# Side-chain substitutions in a minibinder against a TDG/mug DNA glycosylase

The starting design was a 68-residue minibinder modelled against a TDG/mug DNA glycosylase family protein from Gammaproteobacteria. All structures and binding changes were computed, not measured in the lab.

Target sequence: METLPDFIDDGLIVLSIGLNPSLPAVRAGYYFAGRTNRFWPALNTSGLAGRELTPGPAACRWLQEQKRIGFTDVVKRPSRGAAALRAADFHAWVPHLAARIERYRPALLWFHGKVAYGHYLRCRDQDTAAIDWGLQPQLQQGCRVYLSPNPSAANAVFRLADLVDDYKRLATLRQRLADGRD

Starting binder: MEIYKKDLTEEEIEERFGPEIAEGFKKFKKFLKKEGENIKEFFFDPSDVFQEFMEFLRDPDLLEKFKK

A binder loop lay against the target's helices, with Phe42 on target Leu85, Phe90, Val115 and His119, and Phe44 and Asp45 beside target Lys114. The binder's third helix spanned target Ala83 and the target loop from Asn150 to Phe158, while its N-terminus reached target Trp133 and Arg169. Below, residues numbered up to 68 are the binder's, and higher numbers are the target's.

## 1. Phe44Gln

Loop residue Phe44 rested against target Lys114, Gly118, His119, Arg122 and Thr128. Relative to the start, Phe44Gln made the predicted interaction much weaker, and the start remained the running best. No reliable binding arrangement emerged, probably because a flexible amide could not replace the broad aromatic ring.

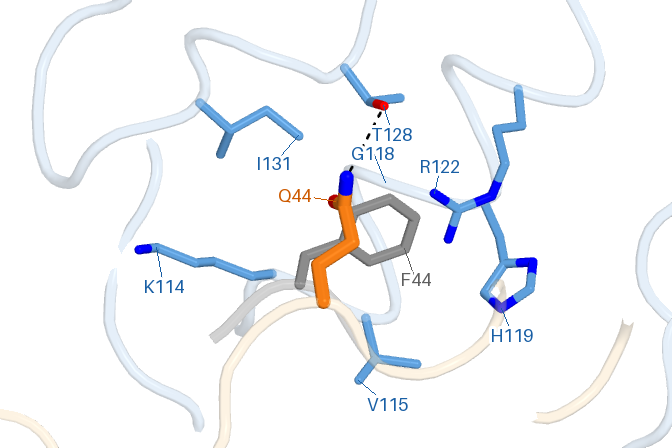
Phe44Gln beside target Lys114, His119 and Arg122, with the old side chain gray, the new one orange and target residues blue. Here and below, any dashes link polar atoms that lie close in one sampled model; the text counts only contacts that most of the models share.

## 2. Glu41Asp/Asp48Trp/Leu62Val

Loop residue Glu41 hydrogen-bonded through its backbone to target Arg122, Asp48 in helix 3 touched Val115, and Leu62 in helix 4 grazed Ala83. Introducing Glu41Asp/Asp48Trp/Leu62Val was predicted to lower binding sharply. The mutant could not be placed with confidence and was dropped. Tryptophan may have been too bulky beside Val115, although its effect was not isolated.

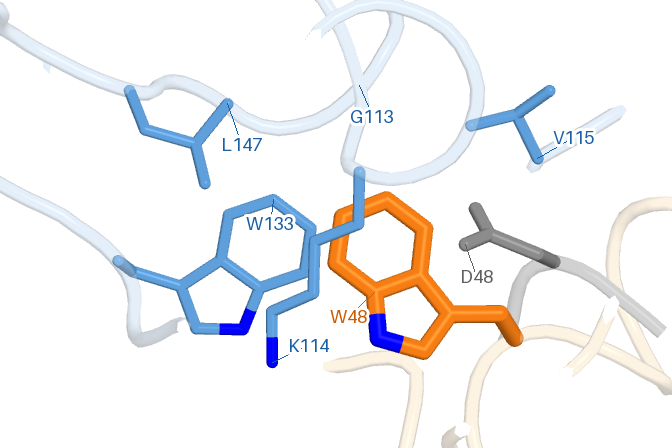
Asp48Trp near target Lys114, Val115 and Trp133, with the mutant laid onto the earlier pose.

## 3. Glu52Val

Glu52, in helix 3, touched target Ala83 and hydrogen-bonded to its backbone. Our calculations indicated that Glu52Val favored complex formation, and this mutant became the running best. Valine gave up the hydrogen bond but stayed against Ala83, suggesting that a small nonpolar group suited this alanine better than a carboxylate, which is costly to strip of water. Among other shifts, binder Phe50 gained contact with Ala156, and Glu55 moved from Ala154 to Gly81.

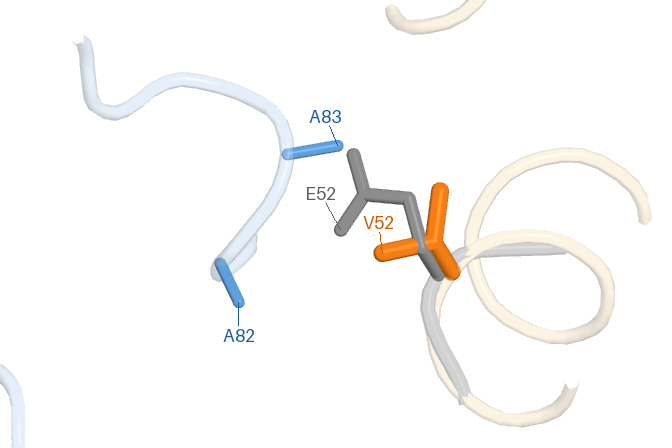
Glu52Val beside target Ala82 and Ala83.

## 4. Arg58Lys/Lys65Tyr

Arg58 in helix 3 only brushed target Ala153 and Ala154, as Lys65 in helix 4 did Arg86. Relative to the running best, Arg58Lys/Lys65Tyr made the modelled interaction far weaker and was not kept. The complex had no dependable geometry, a result that such marginal contacts did not explain.

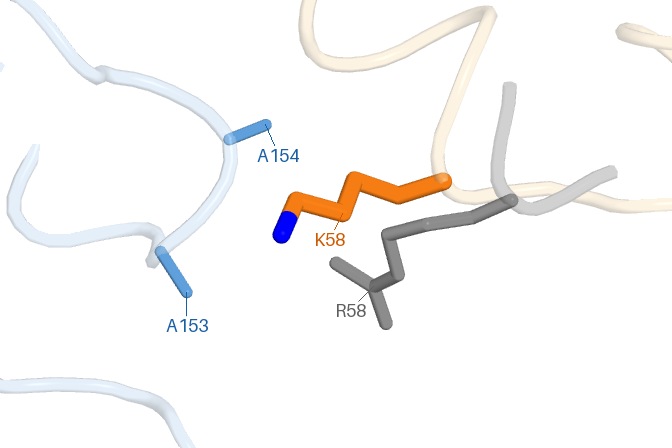
Arg58Lys beside target Ala153 and Ala154.

## 5. Asp7Asn/Met54Asn/Phe56Tyr

Loop residue Asp7 had no consistent partner, while in helix 3 Met54 touched target Ala154 and Phe56 touched Ala83. Introducing Asp7Asn/Met54Asn/Phe56Tyr raised predicted binding, and all three substitutions were carried forward. Asn54 and Tyr56 kept those contacts, and Asn54 added a hydrogen bond to the Ala154 backbone. Elsewhere, binder Asp61 formed a salt bridge with Arg80. An amide plausibly suited the target's loop backbone, but no substitution could take sole credit.

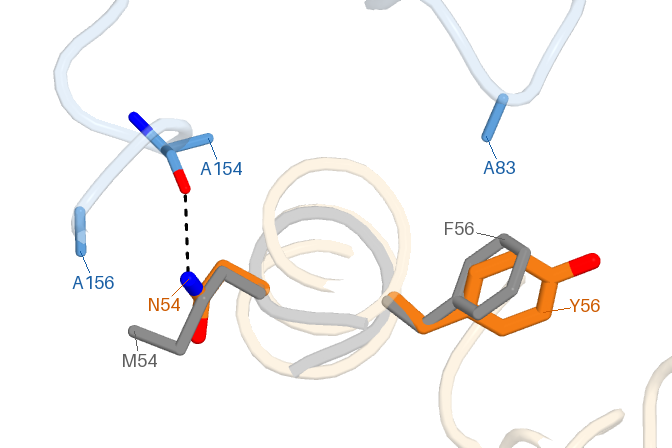
Met54Asn and Phe56Tyr with target Ala83, Ala154 and Ala156.

## 6. Asp45Glu/Glu55Val

Loop residue Asp45 formed a salt bridge with target Lys114, and Glu55 in helix 3 hydrogen-bonded to the backbone of Ala82 and Ala83. Our calculations indicated that Asp45Glu/Glu55Val strongly disfavored complex formation, so it was dropped. No convincing pose remained. Valine's side chain could not hydrogen-bond, and the longer acid may have fitted Lys114 poorly; either could have contributed.

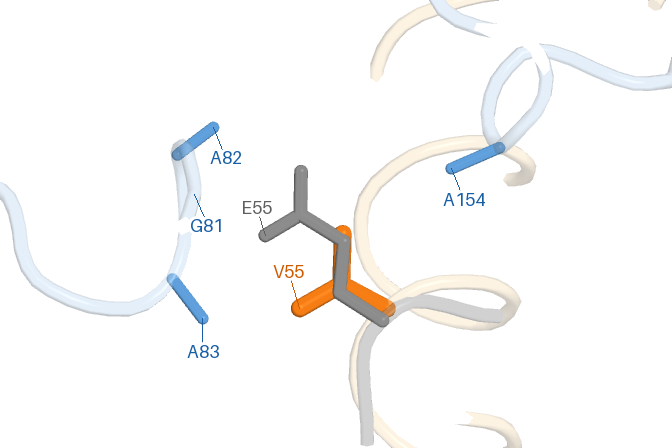
Glu55Val near target Gly81, Ala82 and Ala83, with the mutant laid onto the earlier pose.

## 7. Gln51Glu

Gln51, in helix 3, lay against target Ala154 and Asn155. Relative to the running best, Gln51Glu made the predicted interaction neither stronger nor weaker, and it was not adopted. Glutamate kept both contacts and hydrogen-bonded to Asn150, while binder Tyr4 lost its bond to Asp166. Gain and loss may have cancelled.

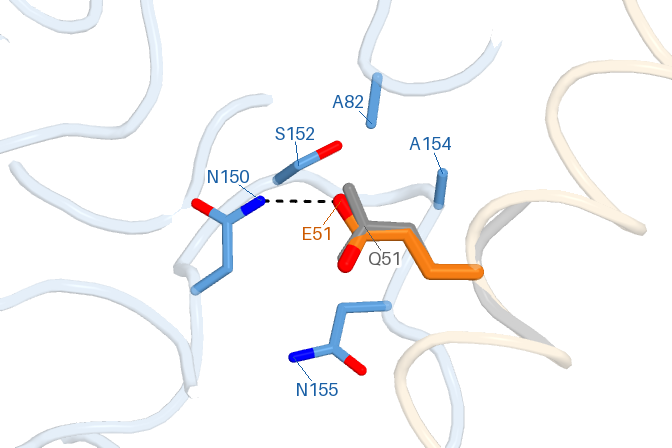
Gln51Glu among target Asn150, Ala154 and Asn155.

## 8. Glu37Val/Asp61Glu

Loop residue Glu37 skimmed target Arg86, and Asp61 in helix 4 paired with Arg80. Introducing Glu37Val/Asp61Glu raised computed binding, giving a new running best. Val37 had no lasting contact, and Glu61 kept the salt bridge. Farther away, binder Asn7 gained a hydrogen bond to Asp132, and Ile13 and Phe17 met Val157, although other contacts with that target loop were lost. The substituted positions themselves offered no clear explanation.

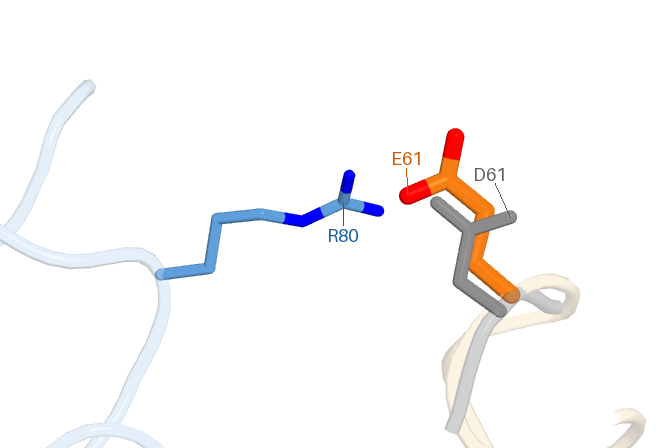
Asp61Glu beside target Arg80.

## 9. Arg16Gln/Asp45Arg/Glu55Arg

Arg16 in helix 1 hydrogen-bonded to the backbone of target Val157, Asp45 paired with Lys114, and Glu55 held the Ala82 and Ala83 backbone. Our calculations indicated that Arg16Gln/Asp45Arg/Glu55Arg heavily disfavored complex formation, and it was discarded. The binder sat differently: Gln16 lost contact, Arg45 bonded to backbone around Thr128 while near the like-charged Lys114, and Arg55 moved to Val157 and Phe158. Reversing two charges probably undermined the original arrangement.

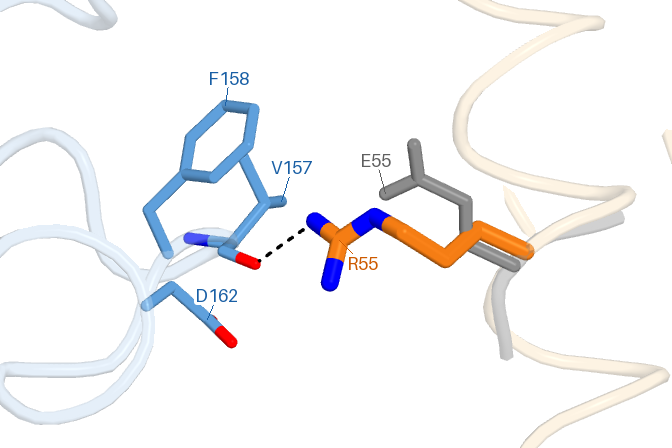
Glu55Arg near target Val157, Phe158 and Asp162, with the old binder laid onto the new pose.

## 10. Ile3Val/Phe44Thr

In the running best, N-terminal Ile3 had no stable contact, whereas Phe44 touched the target helix from Lys114 to Arg122, plus Thr128. Ile3Val/Phe44Thr made the predicted interaction weaker and was set aside. Val3 grazed Arg159, and Thr44 reached only Ile131, so the missing ring was the likelier cause.

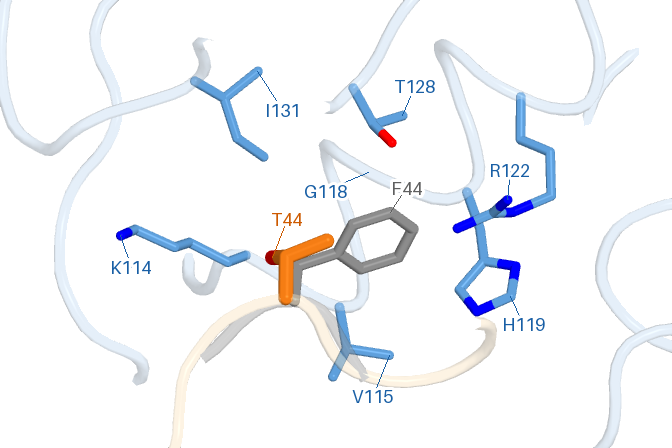
Phe44Thr with target Lys114, His119, Arg122 and Ile131.

## 11. Glu2Tyr/Asp48Pro

Loop residue Glu2 scarcely reached target Asp165, and Asp48 rested on Val115. Introducing Glu2Tyr/Asp48Pro greatly lowered predicted binding, leaving the running best unchanged. Neither new residue held a contact, and the binder shifted, losing its Asn7 bond to Asp132 and some packing on Val157. Proline, which restricts the backbone, may have disturbed helix 3.

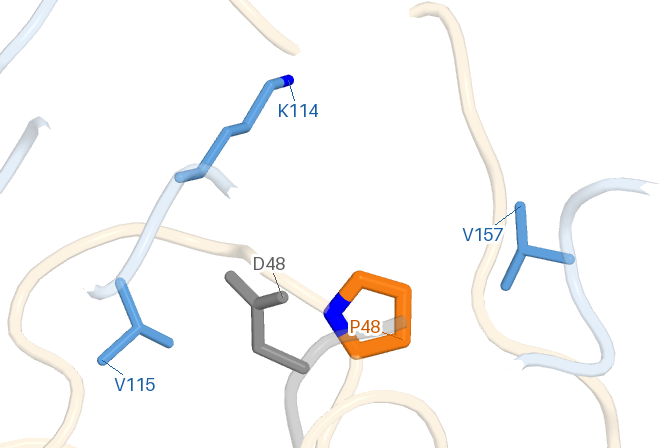
Asp48Pro near target Lys114, Val115 and Val157.

## 12. Phe44Gln/Asp48Ile

Phe44 and Asp48 both touched target Val115, with the ring extending to His119 and Arg122. Our calculations indicated that Phe44Gln/Asp48Ile disfavored complex formation, and it was not retained. Ile48 still met Val115, but Gln44 found no regular partner, again suggesting that this surface needed the ring.

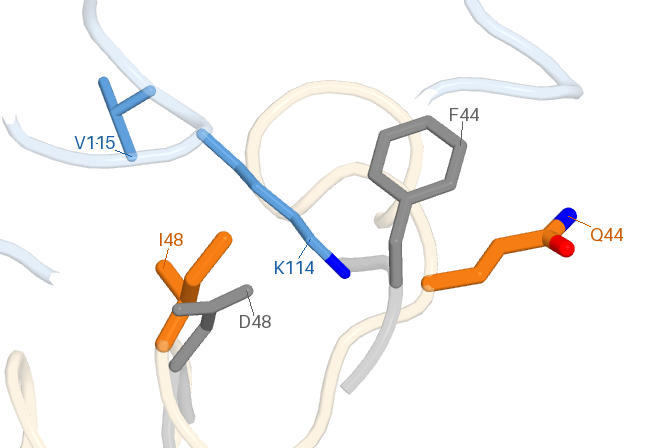
Phe44Gln/Asp48Ile near target Lys114 and Val115, with the old binder laid onto the new pose.

## 13. Arg58Pro

Arg58, at the end of helix 3, made only glancing contact with target Ala153 and Ala154. Relative to the running best, Arg58Pro made the computed interaction much weaker and was rejected. Proline did not engage the target, and binder Glu61 lost its salt bridge to Arg80. The helix may have been distorted, but the mutant carrying lysine here also fared badly, so arginine itself may have mattered.

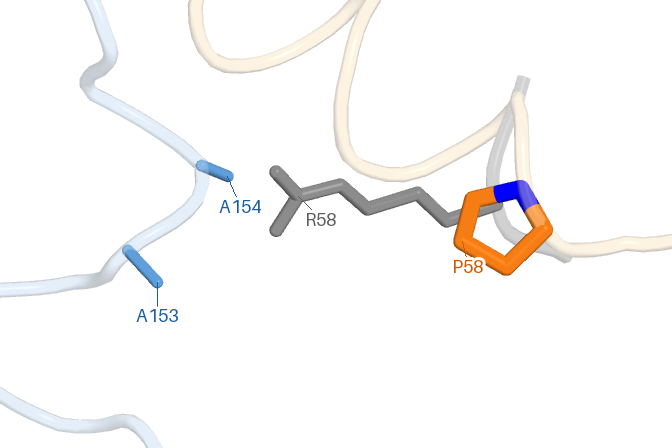
Arg58Pro beside target Ala153 and Ala154.

## 14. Lys6Tyr/Glu55Leu

Loop residue Lys6 touched target Phe158 and paired with Asp162, while Glu55 bonded to the Ala82 and Ala83 backbone. Introducing Lys6Tyr/Glu55Leu lowered predicted binding, so neither substitution was kept. Tyr6 lay on Val157 and Phe158 and hydrogen-bonded to Arg159 and Asp162; Leu55 touched Gly81, Ala82 and Ala154. These contacts apparently did not repay the lost salt bridge and backbone bonds.

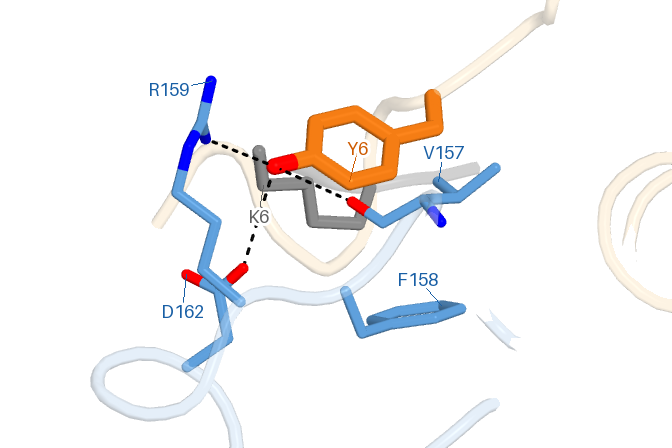
Lys6Tyr among target Val157, Phe158, Arg159 and Asp162.

## 15. Gln51Ile/Glu55Ala

Gln51 touched target Asn150, Ala154 and Asn155, one helical turn from Glu55 and its bonds to Ala82 and Ala83. Our calculations indicated that Gln51Ile/Glu55Ala strongly disfavored complex formation, and the running best stood. The binder shifted, Ile51 lost Asn150, and Ala55 merely brushed Ala154. Losing the glutamate's hydrogen bonds was a plausible cause, though isoleucine could have contributed.

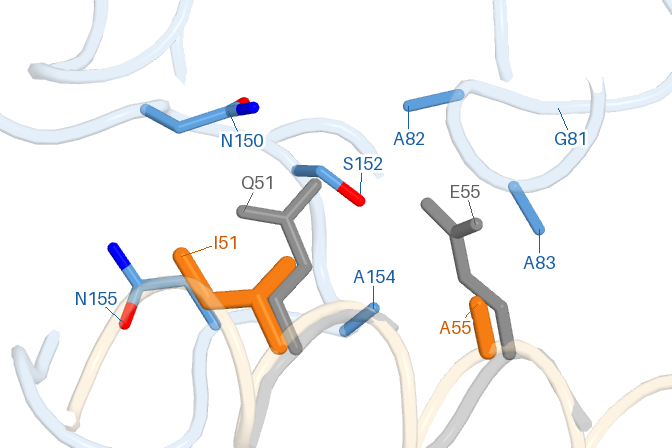
Gln51Ile/Glu55Ala with target Ala82, Ala83, Asn150 and Ala154.

## 16. Ile13Leu/Glu41Gln/Phe44Arg

Ile13 in helix 1 touched target Val157, the Glu41 backbone bonded to Arg122, and Phe44 covered the helix around Gly118. Relative to the running best, Ile13Leu/Glu41Gln/Phe44Arg made the modelled interaction weaker and was dropped. Leu13 lost contact, Gln41 simply leaned on Arg122, and Arg44 engaged only Thr128. Its hydrogen bond there seemed a poor exchange for broad aromatic packing.

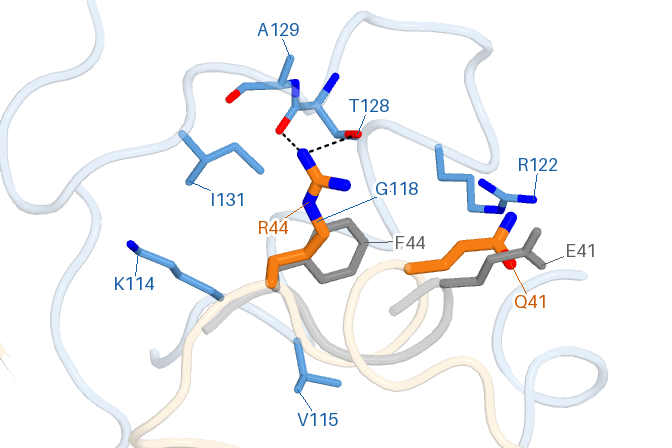
Phe44Arg and Glu41Gln near target Gly118, Arg122 and Thr128.

## 17. Glu61Trp

Glu61, in helix 4, formed a salt bridge with target Arg80. Introducing Glu61Trp left predicted binding essentially intact, and the running best did not change. Tryptophan made no persistent contact, suggesting that the salt bridge had contributed little.

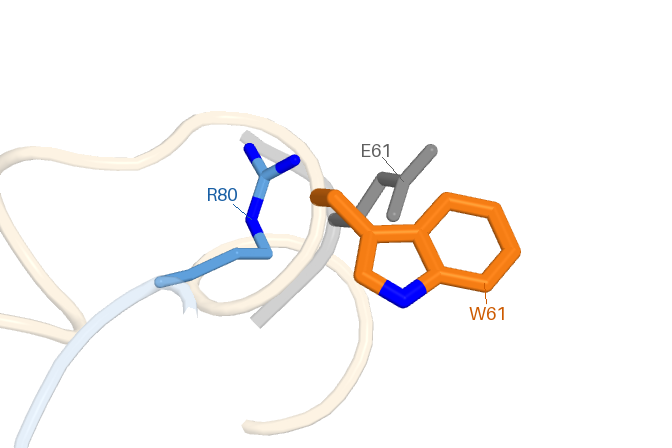
Glu61Trp beside target Arg80.

## The best design and what the predictions favored

The best design was mutant 8, carrying Asp7Asn/Glu37Val/Glu52Val/Met54Asn/Phe56Tyr/Asp61Glu. Its interface was confidently modelled, and its predicted binding was far better than that of the start.

Final binder: MEIYKKNLTEEEIEERFGPEIAEGFKKFKKFLKKEGVNIKEFFFDPSDVFQVFNEYLRDPELLEKFKK

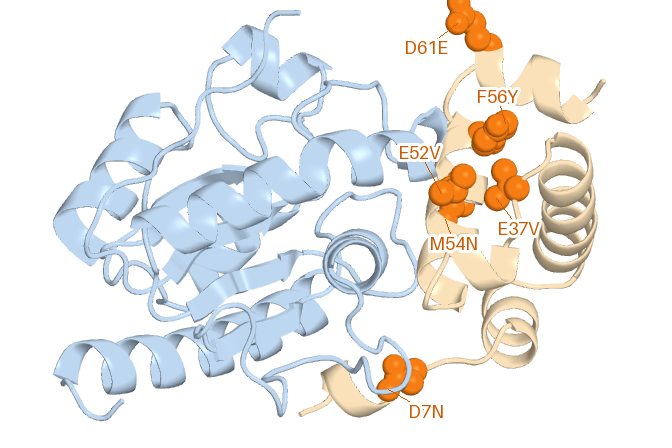
The whole final complex, with the target pale blue, the binder pale orange and side chains that differ from the start as orange spheres.

The predictions favored an aromatic ring at binder position 44, against the target helix from Lys114 to Arg122, and a small nonpolar residue at 52, against Ala83. On evidence from combined substitutions only, they also favored glutamate at 55 for the Ala82 and Ala83 backbone, aspartate at 45 for Lys114, and asparagine at 54 for the Ala154 backbone. Binder Phe42 on Leu85 and Phe90, and Phe17 on Val157, supplied further packing but were never varied. Position 51 accepted glutamine or glutamate, and 61 did not need its charge.

The predictions disfavored polar replacements for Phe44 and mutants that replaced Asp45 or Glu55, put proline in helix 3, or altered Asp48 or Arg58, even though Arg58 hardly met the target.